The target was a protein from Chloroflexota, annotated as containing a polymerase/histidinol phosphatase N-terminal domain; the sequence used may be just one domain of it.

Target sequence: MYIDLHTHSIASDDSKASVEGFAKWTNMLRARGFRIDGFVLTEHRQFDLSIDYSELSEKYDILILKGAELDTDCGHFLVYGINEKICDLIDLEDININAEYLIETCIEHSAIAIPAHPGRKGIGLFENLSKHPNILNKISAIEGLNHSNRLDEQIKTTNFIKKHKYPSIGGSDSHIVSTIGKCMTHFDDLITTEKDLVQALKSNRYAAVQIENTTSQKP

Its site combined the helical residues Gly21, Lys24, Trp25, Met28, Leu29, Arg32, Val177, Ser178 and Thr179 with the loop residues Lys16, Ile176 and Lys182. The binder was a 91-residue miniprotein that faced this surface mainly with its fourth, fifth and sixth helices.

Starting binder: QKMPKEKFEKKLKKLAKKGNAELAEDLEDYYDSGDIEKLKKILRKYKNNPKVKEMKDIMGGEDEDGYDDAAEQLHNNPDAFEMFLDFLAQQ

Folding the sequences together gives this model.
């Protein structure tokens, strides 16, 4: 399955993209021979337990899952499998969440936290490592491919993965409709729920991909 | 990077054959100039074309700011512009 793990809709105040706009655009990408099976809405510093995208998912034949992008003392983290217990234990609106506590809390409550765009200035993992000497032993994957990364940020990330051998996810970091699916994660496993996604992310049977590498072999 | 001219001309010819000759001419003028203001004007001029309206609403939303937002996406993303041309040529 091909899933964009990092997107922002108009629920994030810095995005212009509606969720239906994303769904329509992914159908247009498929009509052109690209593979995209779903996307995850990783909204900034929030998670709405009550929102249900199943009607849009059925209408456009696209998997729509929920996650978050949270602000920590070690850069931004993508969180998958957020539930009521995590919302009780973590102040999602806090701009300075303790990153190690976030990782441990997610592990304890059937979720996973992954460093977003780790090579990015200020908000990436790499510039914060000296303040967090144990964090590399606690993370299980990183965002190795992000469409919004500058070239130098992506090179740092590629070199880090070569050295440390972390599993790598891909996402677009879309804030506009037309960039969804540009970078994705290819999973060997079938994913239909946030729980399935968390299990797949713990299994390491995935790779970051660019959309250009997902074209069908059809003439 | 800009869509190659030969590819653009092929898609434009297909659009013109579908009864959209004026729209095709305006899009050629935009392509040749690279002037985003021309693309913003095109989206507004053809707002009653169902496919233009649908693409603008998908990319920019249904409000008045949506024309400029859609034009910016089309201008800055050659793959999105190609998808737009193909979508316009569908009947």
């Amino acid at each position: 399955m091909y899933i964009d793990l990092h997107t922002h809709s108009i629920a994030s105040d810095d995005s212009k993209a509606s969720v239906e706009g994303f769904a329509k655009w992914t159908n247009m990408l498929r009509a052109r021979g690209f593979r995209i099976d779903g996307f995850v809405l990783t909204e900034h510093r929030q998670f709405d337990l009550s929102i249900d995208y199943s009607e849009l998912s059925e209408k456009y034949d696209i998997l729509i899952l929920k996650g978050a992008e949270l602000d920590t003392d070690c850069g931004h983290f993508l969180v998958y499998g957020i539930n009521e217990k995590i919302c009780d234990l973590i102040d999602l609106e806090d701009i300075n969440i303790n990153a190690e506590y976030l990782i441990e809390t997610c592990i304890e409550h059937s979720a996973i936290a992954i460093p977003a765009h780790p090579g990015r200035k200020g908000i990436g993992l790499f510039e914060n490592l000296s303040k967090h000497p144990n964090i590399l032993n606690k993370i299980s994957a990183i965002e190795g491919l992000n469409h919004s990364n500058r070239l130098d940020e992506q090179i740092k990330t590629t070199n880090f993965i070569k050295k440390h051998k972390y599993p790598s996810i891909g996402g677009s970091d879309s804030h506009i409709v037309s960039t969804i699916g540009k970078c994705m994660t290819h999973f060997d496993d079938l994913i239909t729920t946030e729980k399935d996604l968390v299990q797949a992310l713990k299994s390491n049977r995935y790779a970051a991909v660019q959309i250009e590498n997902t074209t069908s072999q059809k003439p | 990077q800009k869509m190659p001219k030969e590819k653009f001309e092929k898609k434009l010819k297909k659009l013109a054959k579908k009864g959209n000759a004026e729209l095709a001419e305006d899009l050629e003028d935009y392509y040749d100039s690279g002037d985003i203001e021309k693309l913003k004007k095109i989206l507004r001029k053809y707002k009653n074309n169902p496919k233009v309206k649908e693409m603008k609403d998908i990319m920019g939303g249904e409000d008045e700011d949506g024309y400029d937002d859609a034009a910016e996406q089309l201008h800055n993303n050659p793959d999105a512009f190609e998808m737009f041309l193909d979508f316009l040529a569908q009947q």

All structures and effects on binding described here were computed, and none was tested by experiment. Each step was made on the running best and compared with it; substituted residues always belong to the binder.

The first step put glycine in place of Asp69 and glutamate in place of Asp79, which had formed salt bridges with the target's Lys16 and Lys182, respectively. The pair was predicted to be tolerated, with no clear gain, and the starting design remained the running best. Gly69 made no steady contact, while Glu79 kept its bridge but lay near the like charge of the target's Glu212. The bridge to Lys16 appeared dispensable, although the substitutions could have offset each other.

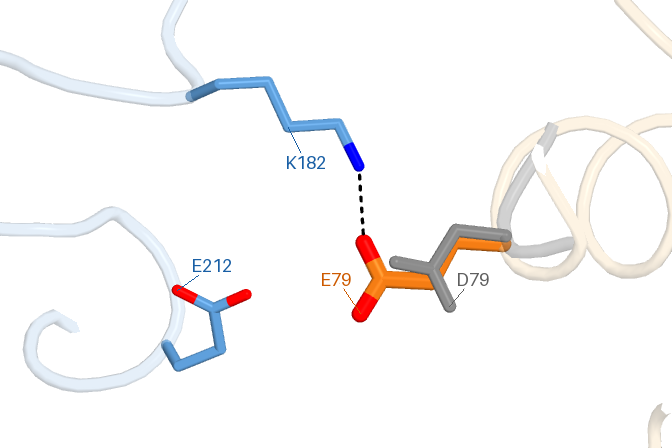
Glutamate in place of Asp79 near the target's Lys182 and Glu212, with the old side chain gray, the new one orange and target residues blue. These views use one predicted model apiece and draw its polar contacts as dashes; the text follows the consensus of the predictions, so the two can differ.

Step two put leucine in place of Met83, a sixth-helix residue that lay against the target's Trp25, Met28, Leu29 and Arg32. Predicted affinity fell. Leucine no longer reached Leu29, suggesting that methionine's longer, unbranched chain fitted this patch better.

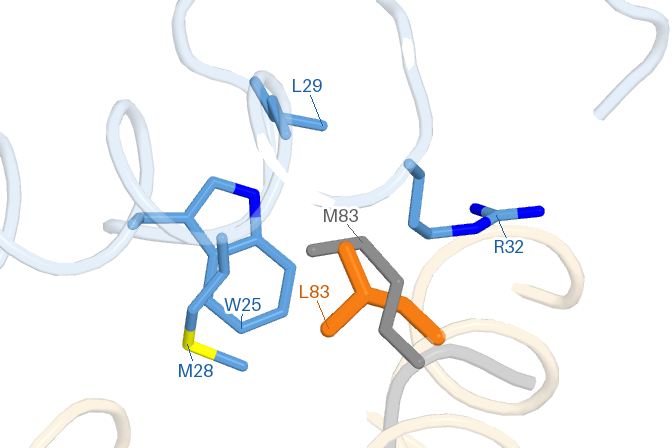
Leucine in place of Met83, with the target's Trp25, Met28, Leu29 and Arg32.

Next came glutamate in place of Ile58, which rested on the target's Lys24 from the fourth helix. This was predicted to be severely damaging, and no reliable binding arrangement emerged. Isoleucine had probably covered the lysine's hydrocarbon stem, where a carboxylate would be costly to bury despite the positive charge nearby.

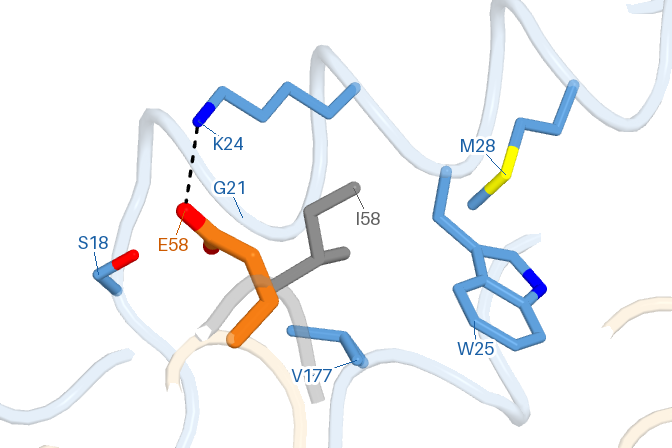
Glutamate in place of Ile58, with the target's Ser18, Gly21, Lys24, Trp25, Met28 and Val177.

Step four combined glutamate in place of Asp69, the partner of the target's Lys16, with lysine in place of Ala80, which sat against the target's Trp25. The calculation strongly disfavored the pair and left the binder's placement uncertain. A long, charged chain in alanine's space was the likelier cause, but the step did not separate the two.

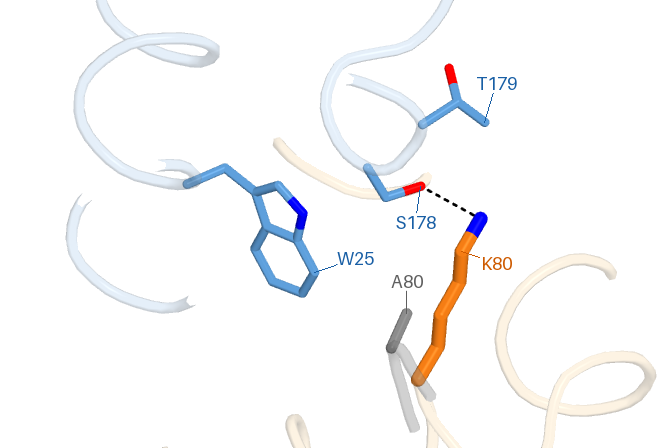
Lysine in place of Ala80, with the target's Trp25, Ser178 and Thr179.

Step five tried leucine in place of Asp69, the fifth-helix residue that both touched and paired with the target's Lys16. Predicted affinity rose, and this design became the running best. Leu69 still lay against Lys16, without a salt bridge. Nonpolar contact with the lysine's stem may have been worth more than an ion pair competing with water.

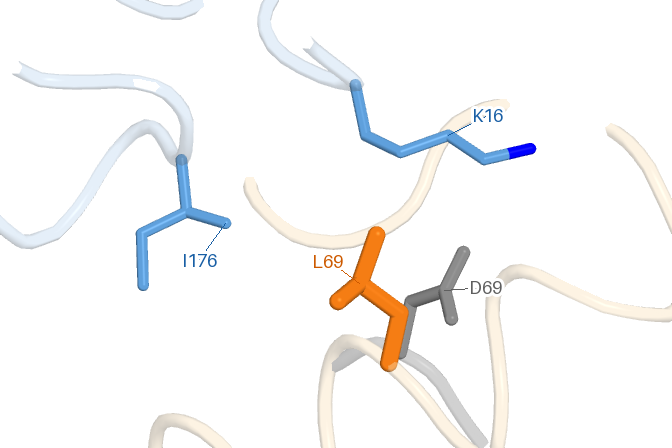
Leucine in place of Asp69, with the target's Lys16 and Ile176.

Step six put histidine in place of Phe87, which leaned on the target's Met28 from the sixth helix. Predicted affinity was essentially unchanged, and phenylalanine stayed. Histidine only grazed Met28, so close packing here seemed to contribute little.

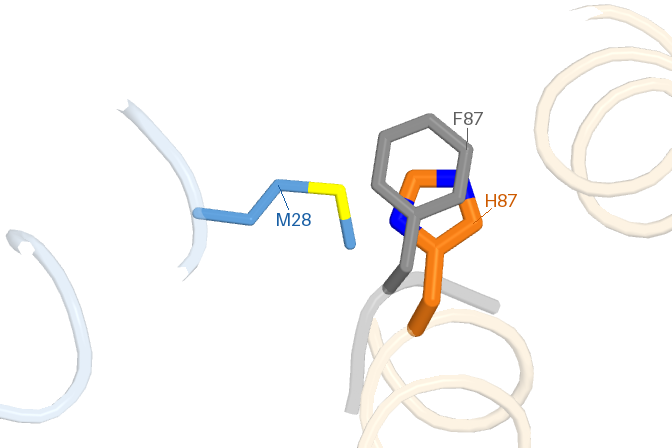
Histidine in place of Phe87, beside the target's Met28.

In step seven, leucine was introduced in place of Ala80, the sixth-helix neighbor of the target's Trp25. Predicted affinity dropped sharply, and the complex could not be modeled with confidence. Since leucine added bulk without charge, crowding against the tryptophan was a plausible cause.

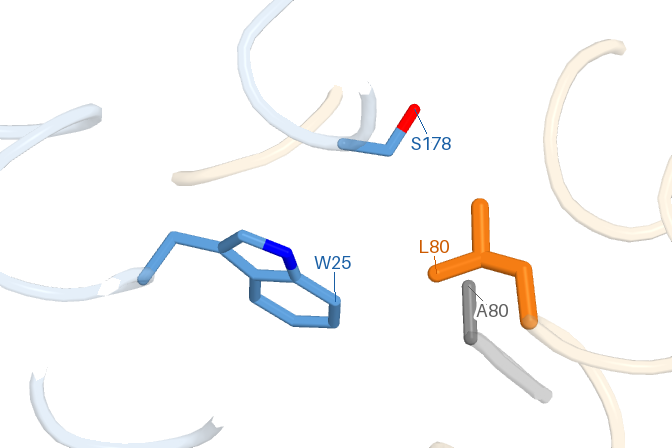
Leucine in place of Ala80, with the target's Trp25 and Ser178.

Step eight put methionine in place of Gln73. From the fifth helix, this glutamine touched the target's Ile176 and Ser178 and made hydrogen bonds to the serine, including its backbone. The substitution was strongly disfavored by the calculation, which gave no dependable pose. Methionine has similar reach but lacks the amide, so those hydrogen bonds probably helped position the binder.

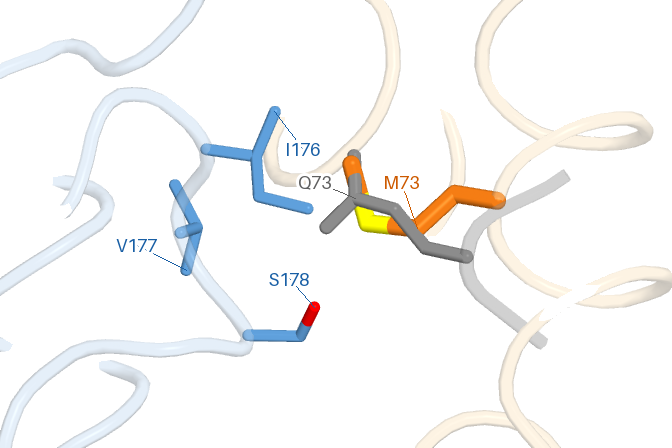
Methionine in place of Gln73, with the target's Ile176, Val177 and Ser178.

Step nine tried arginine in place of Phe87, again at the contact with the target's Met28. It was predicted to be tolerated, without displacing the running best. Arginine lay along Met28, presumably using its hydrocarbon stem, and the binder's Ile58 gained contact with the target's Trp25. Together with the histidine result, this suggested a permissive edge position.

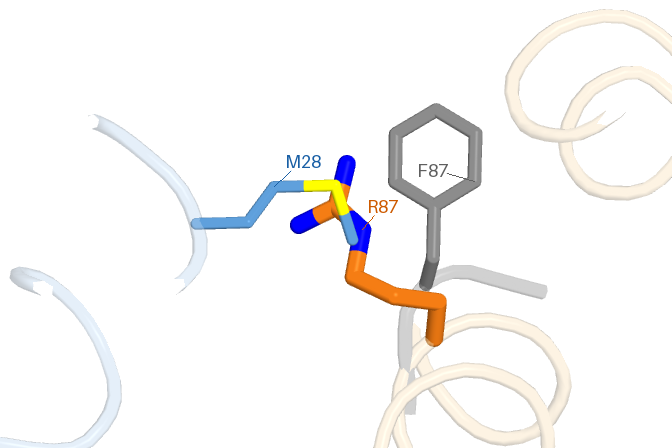
Arginine in place of Phe87, beside the target's Met28.

Step ten placed aspartate in place of Met83, amid the target's Trp25, Met28, Leu29 and Arg32. Predicted affinity was far lower, with no trustworthy model of the complex. Any attraction to Arg32 apparently could not repay the cost of losing methionine's packing and putting a short, charged group on a largely nonpolar surface.

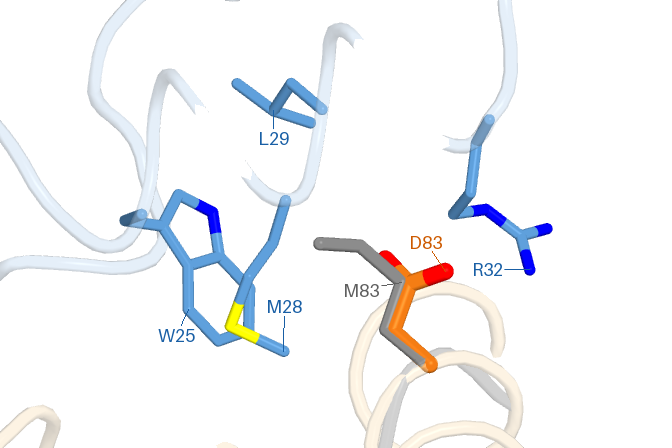
Aspartate in place of Met83, overlaid on the earlier design's pose, with the target's Trp25, Met28, Leu29 and Arg32.

Step eleven paired lysine in place of Arg44, a third-helix residue with no steady target contact, with glutamate in place of Asn77. That loop asparagine had initially hydrogen-bonded to the backbone of the target's Ser178, but by now only brushed Ser178 and Lys182. The calculation favored the pair, and both joined Leu69 in the running best. Lys44 also made no steady contact, and Glu77 only skimmed the target's Ser178 and Thr179. These contacts did not explain the gain, and neither substitution could be credited alone.

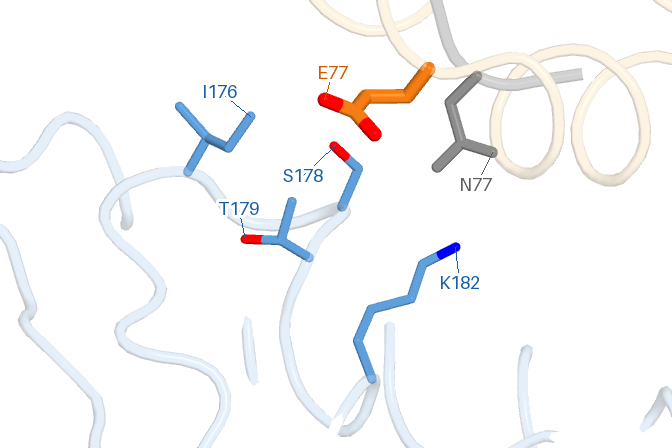
Glutamate in place of Asn77, with the target's Ile176, Ser178, Thr179 and Lys182.

Step twelve put phenylalanine in place of Met83, which still spanned the target's Trp25, Met28, Leu29 and Arg32. Predicted affinity was lower. Like leucine, the ring lost Leu29 while keeping the other contacts. Hydrophobicity alone seemed insufficient, and methionine's slender, flexible shape probably mattered too.

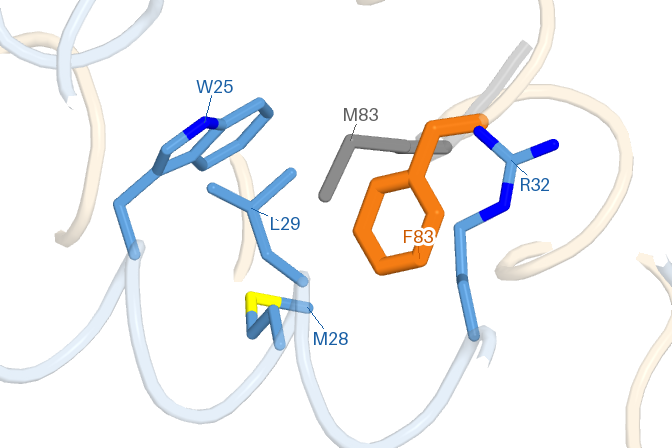
Phenylalanine in place of Met83, with the target's Trp25, Met28, Leu29 and Arg32.

Step thirteen combined glutamate in place of Met55, which covered the target's Trp25 and Met28 from the fourth helix, with lysine in place of Leu69, which met the target's Lys16. The pair was predicted to be highly damaging, and the binder found no convincing position. Glu55 would have brought charge onto a nonpolar patch, while Lys69 could have repelled Lys16; either or both might have been responsible.

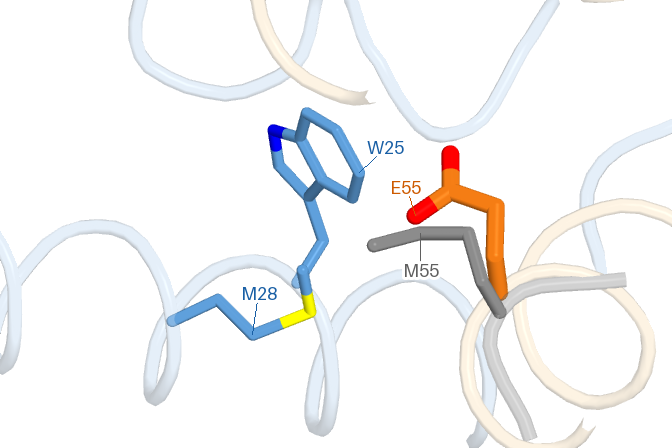
Glutamate in place of Met55, with the target's Trp25 and Met28.

Step fourteen tried valine in place of Gln73, which touched the target's Ile176 and hydrogen-bonded to Ser178. Predicted affinity fell steeply. Valine made only faint contact with those residues, and the hydrogen bonds were gone. With a long and a short nonpolar replacement faring similarly, the amide looked like the important feature.

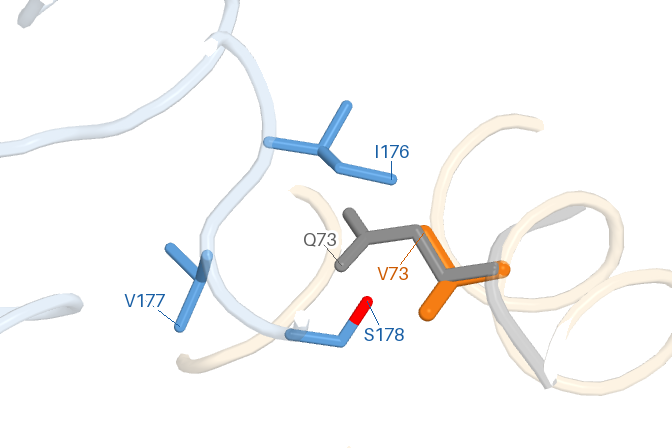
Valine in place of Gln73, with the target's Ile176, Val177 and Ser178.

Step fifteen put leucine in place of Met59, a fourth-helix residue lying on the target's Trp25. This was predicted to be advantageous and was carried into the running best. Leu59 kept the tryptophan contact and also met the target's Val177 and Ser178. Its branched end likely filled the space between these parts of the site, a shape preference opposite to that at binder position 83.

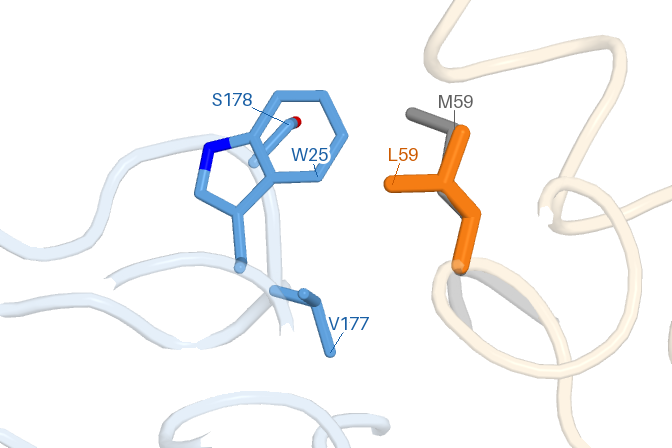
Leucine in place of Met59, with the target's Trp25, Val177 and Ser178.

Step sixteen tried valine in place of Ala80, against the target's Trp25. Predicted affinity held about level, and alanine was retained. Val80 touched both Trp25 and the target's Ser178, but the binder's Leu59 lost its contact with the target's Val177. There seemed to be room for a modest enlargement, with one contact traded for another.

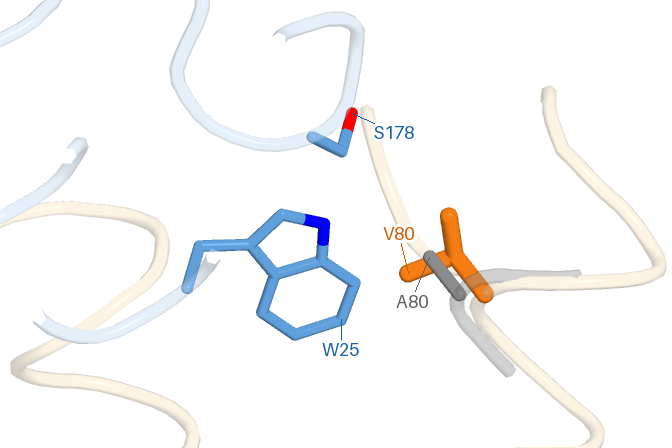
Valine in place of Ala80, with the target's Trp25 and Ser178.

The best design overall came from step fifteen and carried Lys44, Leu59, Leu69 and Glu77. Its predicted affinity was far higher than that of the starting binder, and its interface was modeled with confidence. In this model, Glu77 joined the binder's Asp79 in forming salt bridges with the target's Lys182.

Final binder: QKMPKEKFEKKLKKLAKKGNAELAEDLEDYYDSGDIEKLKKILKKYKNNPKVKEMKDILGGEDEDGYDLAAEQLHNEPDAFEMFLDFLAQQ

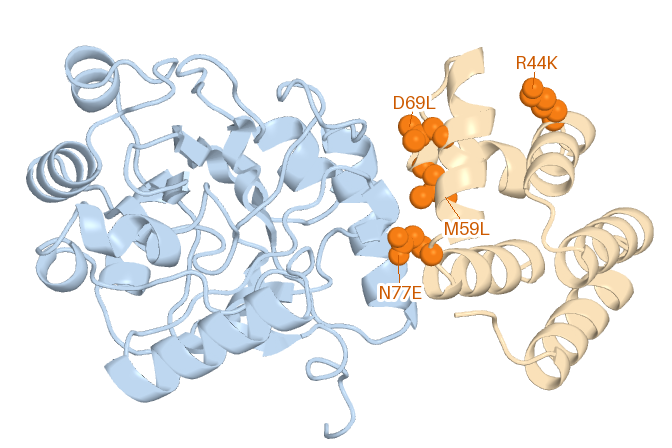
The whole final complex, with the target pale blue, the binder pale orange and the side chains that differ from the start as orange spheres.

For this target, the predictions favored closely fitted nonpolar side chains around its Trp25 and Met28. On the binder, that meant methionine at 83 to reach the target's Leu29, leucine at 59 to extend toward Val177 and Ser178, and alanine or valine at 80. Met55 also covered this patch, though it was never varied alone. Against the target's Lys24 and Lys16, the calculations preferred Ile58 and Leu69 to acidic replacements or predecessors. The key polar residue appeared to be the binder's Gln73, hydrogen-bonded to the target's Ser178.

Salt bridges completed the modeled interface, from the binder's Glu82 and Asp86 to the target's Arg32 and from Glu77 and Asp79 to Lys182, although their individual worth was not established. Binder position 87 tolerated varied chemistry. The predictions argued against acidic residues at binder positions 58 and 83, leucine or phenylalanine at 83, leucine-sized bulk at 80, and nonpolar replacements for the amide at 73.